User: The target is an EsaB/YukD family protein from unclassified Bacillota, possibly a single domain: MNSEKILIEINVAGVNRSFDCIVPRTLPARLLCRGFLELVEQSMGIPFGSYRQALLMSERTGRILSPEQTLDDADIDSGDTLYLV
The starting binder is a nanobody, numbered sequentially along its chain: QVQLQESGGGTVQPGGSLKLSCSAAPEFFNNKYNFGWFRQAPGQEREFVAGILEGFFILYYADSVKGRFTISRDNAMNAVYLQMNSVKAEDTAVYYCAARRSRRLSSPADAYRYWGQGTQVTVSS

Here is the predicted structure of the unmutated complex.
Amino acid sequence: MNSEKILIEINVAGVNRSFDCIVPRTLPARLLCRGFLELVEQSMGIPFGSYRQALLMSERTGRILSPEQTLDDADIDSGDTLYLV
Amino acid sequence: QVQLQESGGGTVQPGGSLKLSCSAAPEFFNNKYNFGWFRQAPGQEREFVAGILEGFFILYYADSVKGRFTISRDNAMNAVYLQMNSVKAEDTAVYYCAARRSRRLSSPADAYRYWGQGTQVTVSS
Repeated sequence: MNSEKILIEINVAGVNRSFDCIVPRTLPARLLCRGFLELVEQSMGIPFGSYRQALLMSERTGRILSPEQTLDDADIDSGDTLYLV
Repeated sequence: QVQLQESGGGTVQPGGSLKLSCSAAPEFFNNKYNFGWFRQAPGQEREFVAGILEGFFILYYADSVKGRFTISRDNAMNAVYLQMNSVKAEDTAVYYCAARRSRRLSSPADAYRYWGQGTQVTVSS
């Protein structure tokens, strides 16, 4: 079954909070980061500007995603955890 | 003026299901608003449950409800839903619907949060 979206866990570094997220496979990491910053503001009340240089790191590989990489490009699988750092 | 209104609360047994609805004016369904569900139990701070990031097509859930709750919306019905399955006693709370303009589509000055009045959910045997 092909899916346009996958289920991943986002761990917000520094506050050690996690969210299950259903996200598009093809969204580049720079847009994912912007989305996750908005998620943090909406869910936790932390101001958007508090994370000016947010990056995504794969728990499984330990690698930081490049700004133009998609989850597919970074070989992120359903159920993987990404850290928002 | 009433901008968001929750409905569908009530009493449900542990392990049961309940579907909450949030009705809003049509202008909230123009692809410029994010939606969320929050809850507050007596003596607790209000906590995030589930949300929709419209500009990014992302759905997200607090860890405490993962695998059990589903957020959705229906633009034709001008409604956002929270399907609650496998409910636990810990899910007892007043549930609030909220909306906010997406930052992707608006300036910070326009980023208000709109809230409903809340609907009580009680999980009891």
Where is the site?

Reply: It spans a target strand, around F19 to V23, and the neighbouring helix, around L31 to S43. The nanobody meets it with its CDR loops and some framework residues. All structures and binding effects here are computed, not measured.

User: Each variant is compared with the parent sequence, the best so far. What does F56D do?

Reply: It ranks far lower. The binder's F56, in CDR2, lies against target L27, L31, R34 and G35, and with aspartate no reliable pose emerges. A small charged group probably suits this largely nonpolar patch poorly, despite the nearby arginine.

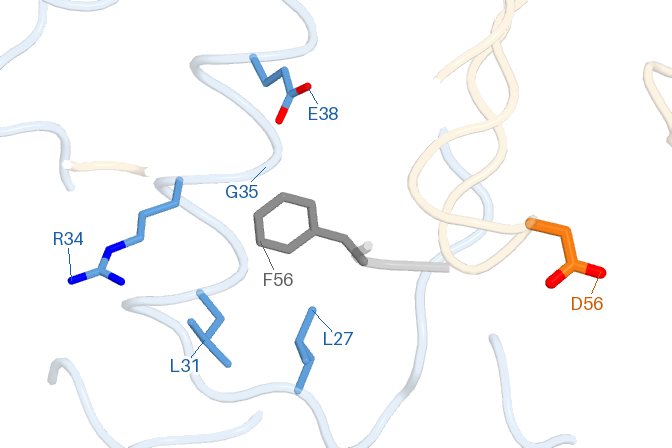
F56D is overlaid on the parent's pose near target L27, L31, R34 and G35, with the old side chain gray, the new one orange and target residues blue. The close-ups each come from a single predicted structure, whose polar contacts are dashed; the description keeps to bonds found in a majority of the models.

User: And F56T/R113Q?

Reply: Predicted affinity falls steeply, and the binder has no dependable placement. Threonine removes the ring at 56, while glutamine replaces a CDR3 arginine that only grazes target E41 and Q42. This pair cannot separate their effects.

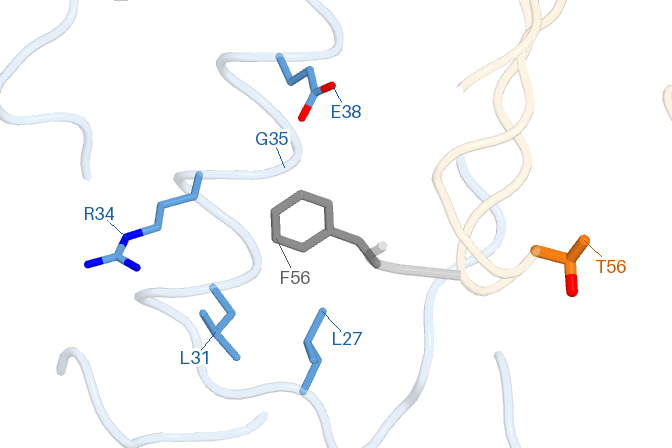
F56T is laid onto the parent's pose beside target L31, R34 and G35.

User: What about F56G?

Reply: Predicted binding is much weaker, with no trustworthy pose. Glycine adds no charge but leaves nothing to cover the patch around target L31, suggesting that losing the ring is costly in itself.

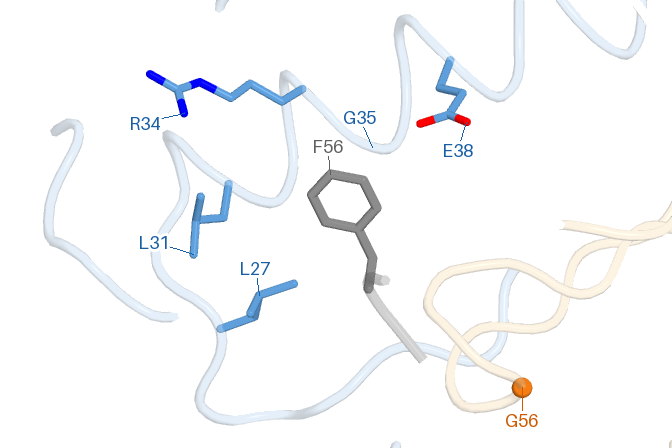
F56G is superimposed on the parent's pose near target L27, L31 and R34.

User: How does Y60L fare?

Reply: It ranks far lower. The binder's Y60, also in CDR2, rests on target F19, C21 and L39, where strand meets helix. Leucine yields no convincing pose, so a hydrophobic side chain apparently needs more of tyrosine's reach or flat shape here.

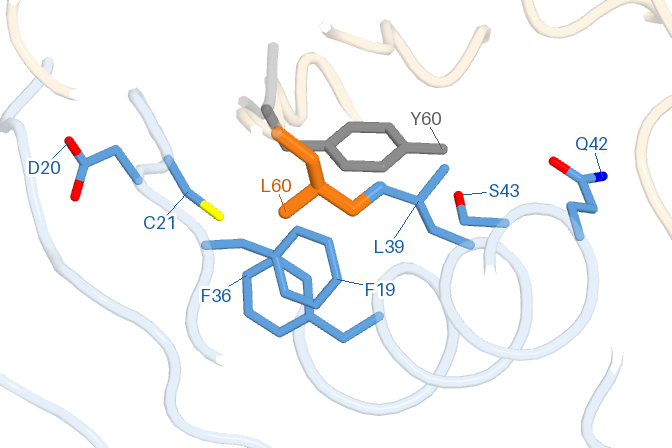
Y60L is shown with target F19, C21 and L39.

User: What happens with F56T/F57G?

Reply: The pair is predicted to diminish binding sharply, and the pose becomes uncertain. The binder's F57 hydrogen-bonds to target K5 through its backbone, which glycine could also do. That makes the lost F56 ring the likelier cause, though neither substitution is isolated.

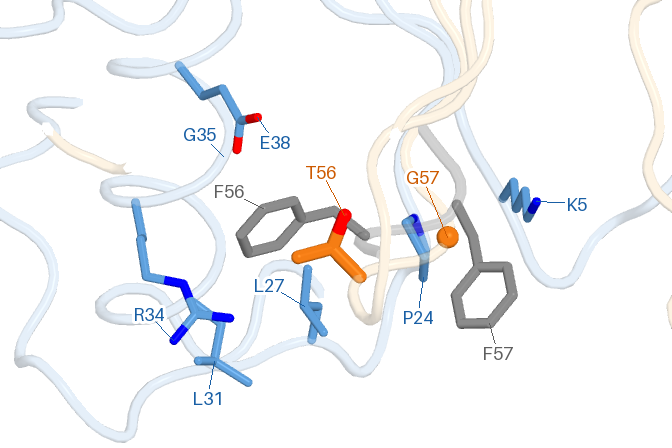
F56T/F57G appears near target K5, L31 and R34.

User: And L105F?

Reply: Predicted affinity rises, and this becomes the parent sequence. Neither leucine nor phenylalanine at this CDR3 position touches the target consistently, so the contacts do not explain the gain.

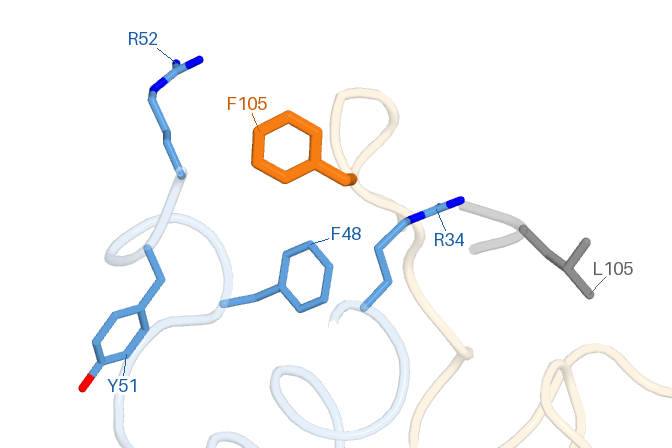
L105F is shown near target R34, F48 and Y51, with the old binder laid onto the new pose.

User: What does F56T do alone?

Reply: The variant ranks far lower. In this parent, F56 covers target L31, R34 and G35, and threonine gives no reliable pose. This substitution could therefore account for the losses in both earlier pairs containing it.

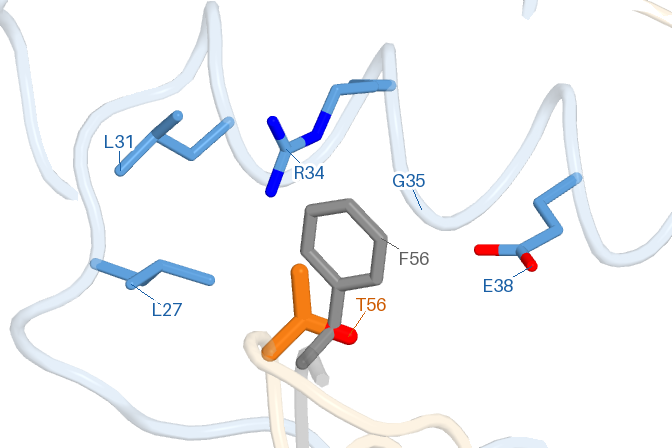
F56T is shown beside target L31, R34 and G35.

User: And F56S?

Reply: Predicted binding is again much weaker, without a settled pose. Small, polar serine presumably cannot replace the broad surface that phenylalanine presents to the target helix.

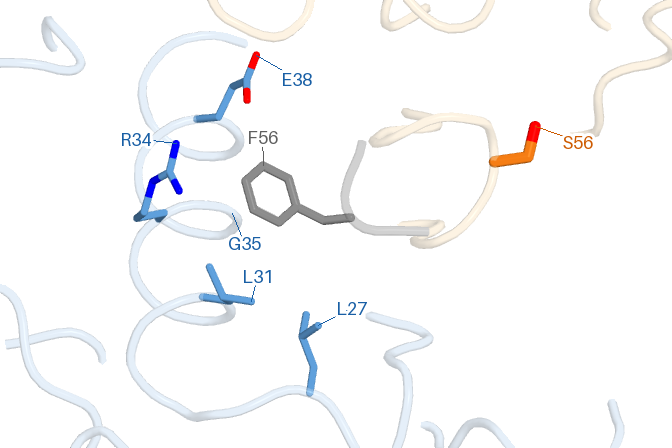
F56S is overlaid on the parent's pose by target L31, R34 and G35.

User: What about L59V?

Reply: Predicted affinity falls. The binder's L59, in CDR2, forms a backbone hydrogen bond with the backbone of target I22 and also packs against that residue. Valine keeps the bond but loses the packing, probably because it is shorter.

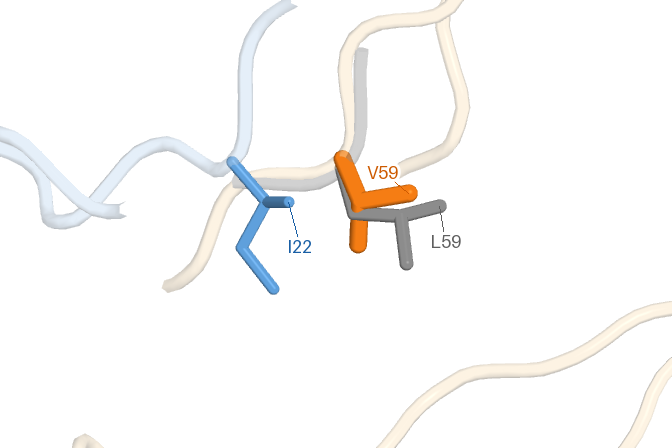
L59V is shown next to target I22.

User: How does F57G do alone?

Reply: It ranks higher and joins L105F in the parent sequence. The backbone hydrogen bond to target K5 survives, so the ring is dispensable. Glycine may let CDR2 bend more comfortably, although the unchanged contact does not establish that.

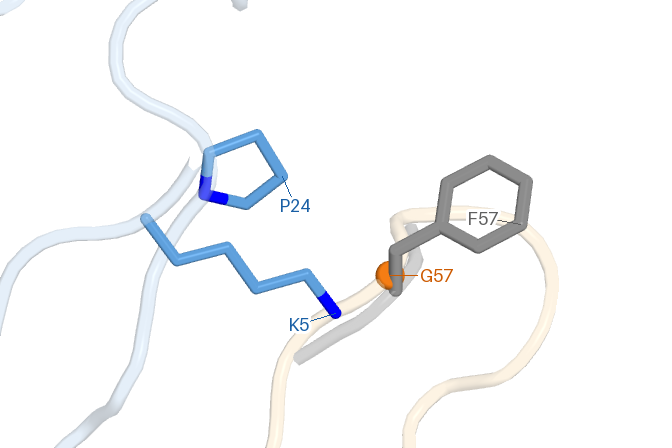
F57G is shown with target K5 and P24.

User: And L53P?

Reply: It is predicted to diminish binding greatly. The binder's L53, in CDR2, nestles against target G35, E38 and L39, while proline gives no credible pose. Its short ring and constrained backbone may disrupt both that packing and the loop's shape.

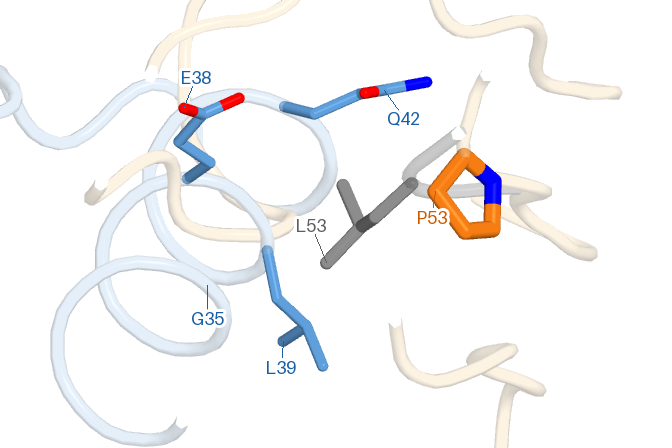
L53P is laid onto the parent's pose near target G35, E38 and L39.

User: What about Y60K/R103N?

Reply: Predicted affinity drops sharply, and no reliable pose remains. Lysine brings charge to the nonpolar surface of target F19, C21 and L39. Asparagine replaces a CDR3 arginine that salt-bridges to target E41, packs on E38, E41 and F48, and hydrogen-bonds to E38 through its backbone. Either change could be responsible.

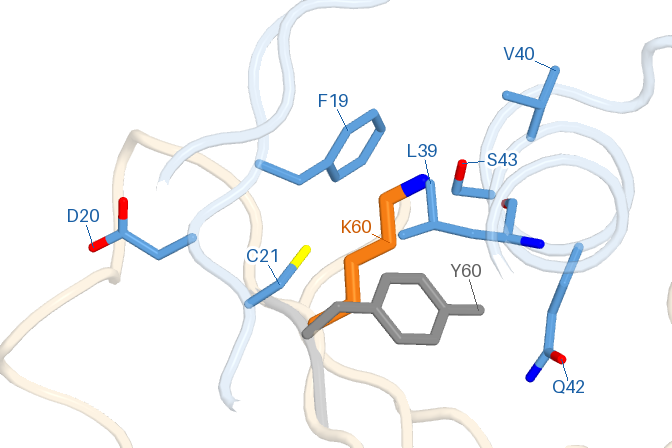
Y60K is superimposed on the parent's pose beside target F19, C21 and L39.

User: What does G57W/I58F do?

Reply: It ranks far lower. Tryptophan keeps the bond to target K5 and adds packing on P24 and L27. The binder's I58 touches target V23 and F36, and phenylalanine also reaches P24, L32 and G35. However, binder R100 loses its packing on target E41, and R113 its hydrogen bond to the Q42 backbone. The extra CDR2 bulk may shift CDR3, but neither substitution can be singled out.

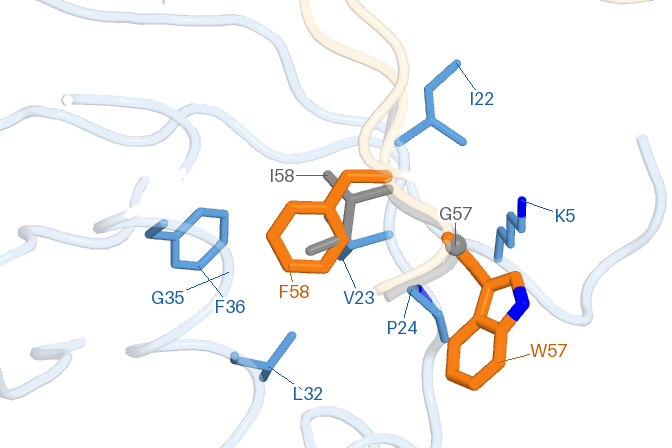
G57W/I58F is shown among target K5, V23, P24, L32 and F36.

User: And F35Q/G55Y?

Reply: Predicted binding is stronger, so both enter the parent sequence. In CDR1, the binder's F35 has a backbone hydrogen bond to target Q42, whereas glutamine makes no lasting contact. Position 55, in CDR2, has none before or after, and binder R103 stops packing on target E41. The contacts explain no gain, and neither substitution can take sole credit.

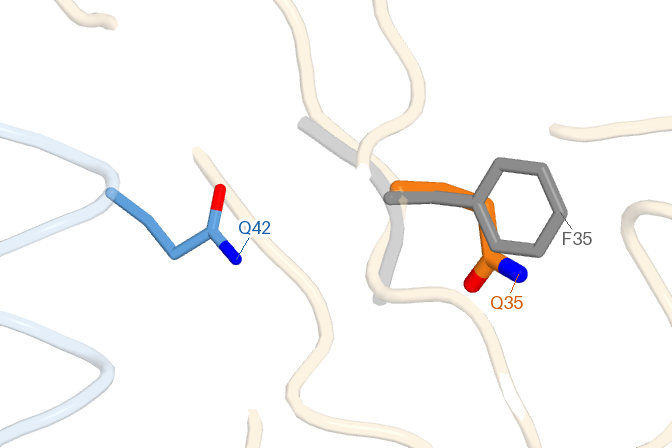
F35Q is shown near target Q42.

User: What does F56S do in this parent?

Reply: It ranks far lower here too. Serine merely brushes target P24, L27 and G35, where phenylalanine packs on L31, R34 and G35. Binder N34 gains a hydrogen bond to target Q42 and I58 gains packing on C21 and G35, while R113 loses its packing on Q42. The gains apparently cannot replace the ring.

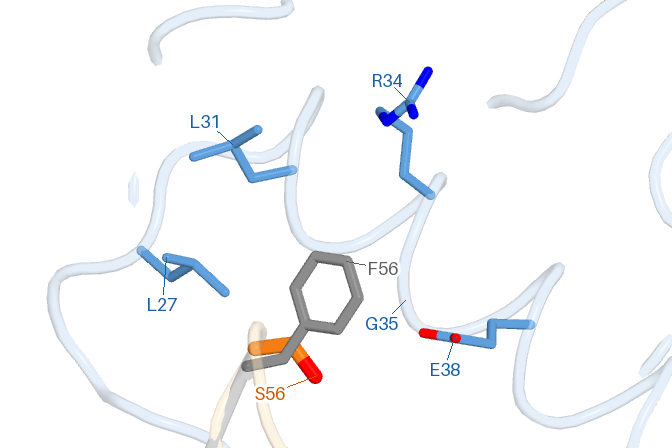
F56S appears beside target L27, L31, R34 and G35.

User: How about N34I?

Reply: Predicted affinity falls a long way. The binder's N34, in CDR1, hydrogen-bonds to target E38 and touches Q42. Isoleucine touches both but cannot make that bond, probably leaving the glutamate less well satisfied. Binder F56 gains contact with target L27, but L53 loses packing on L39 and R103 on E38.

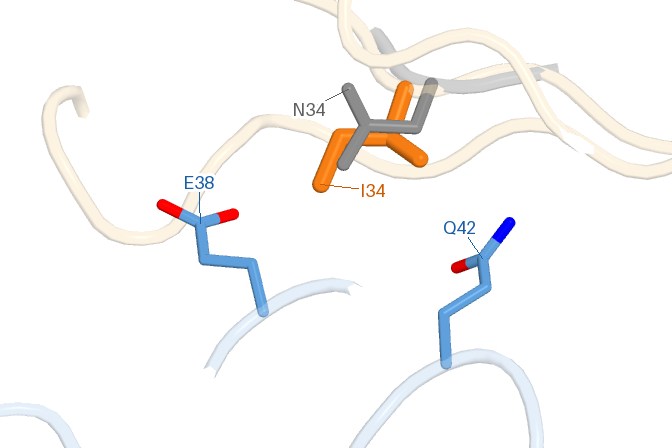
N34I is shown with target E38 and Q42.

User: And F56T/G57F?

Reply: Predicted binding is far weaker, with no dependable pose. Restoring a ring at 57, whose backbone bonds to target K5 in the parent, does not make up for removing the one over L31, R34 and G35. Each change reverses a preference already seen singly.

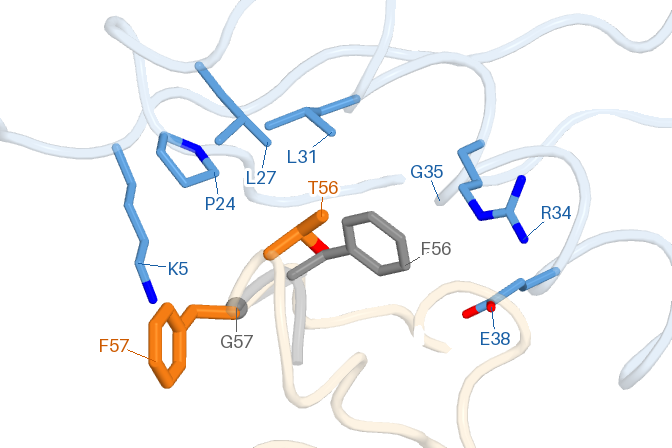
F56T/G57F is shown near target K5, L31, R34 and G35.

User: Which design is best overall?

Reply: The one carrying F35Q/G55Y/F57G/L105F, which ranks far higher than the start and has a confidently predicted interface: QVQLQESGGGTVQPGGSLKLSCSAAPEFFNNKYNQGWFRQAPGQEREFVAGILEYFGILYYADSVKGRFTISRDNAMNAVYLQMNSVKAEDTAVYYCAARRSRRFSSPADAYRYWGQGTQVTVSS

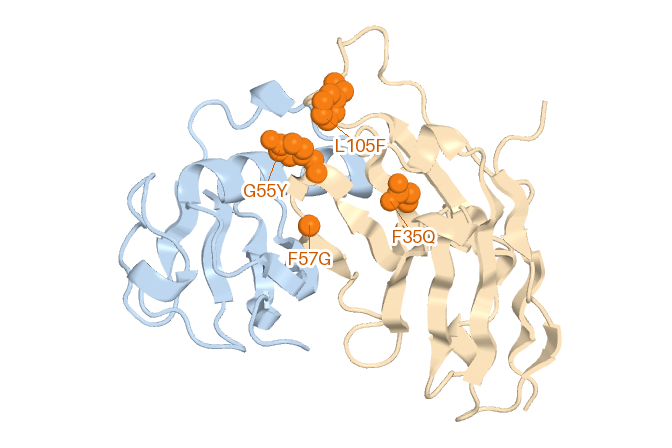
The final complex has the target in pale blue, the binder in pale orange and the side chains changed from the start as orange spheres.

User: What does this target want from a binder?

Reply: The predictions favor a hydrophobic CDR2 across the target's helix and strand: phenylalanine at 56 over L31, R34 and G35, tyrosine at 60 against F19, C21 and L39, and leucine at 53 and 59. Binder positions 59 and 61 pair with the backbone of target I22 and D20. Position 57 bonds through its backbone and does better as glycine than phenylalanine.

The target's E38, E41 and Q42 appear to suit polar partners, notably asparagine at binder position 34. The binder's R103 also forms a salt bridge with E41, though it is never changed alone. Q35 with Y55, and F105, are favored for reasons the contacts leave open.

The predictions disfavor small or polar residues at 56, leucine at 60, valine at 59, proline at 53, isoleucine at 34, and added bulk at 57 and 58 together, even when it touches more of the target.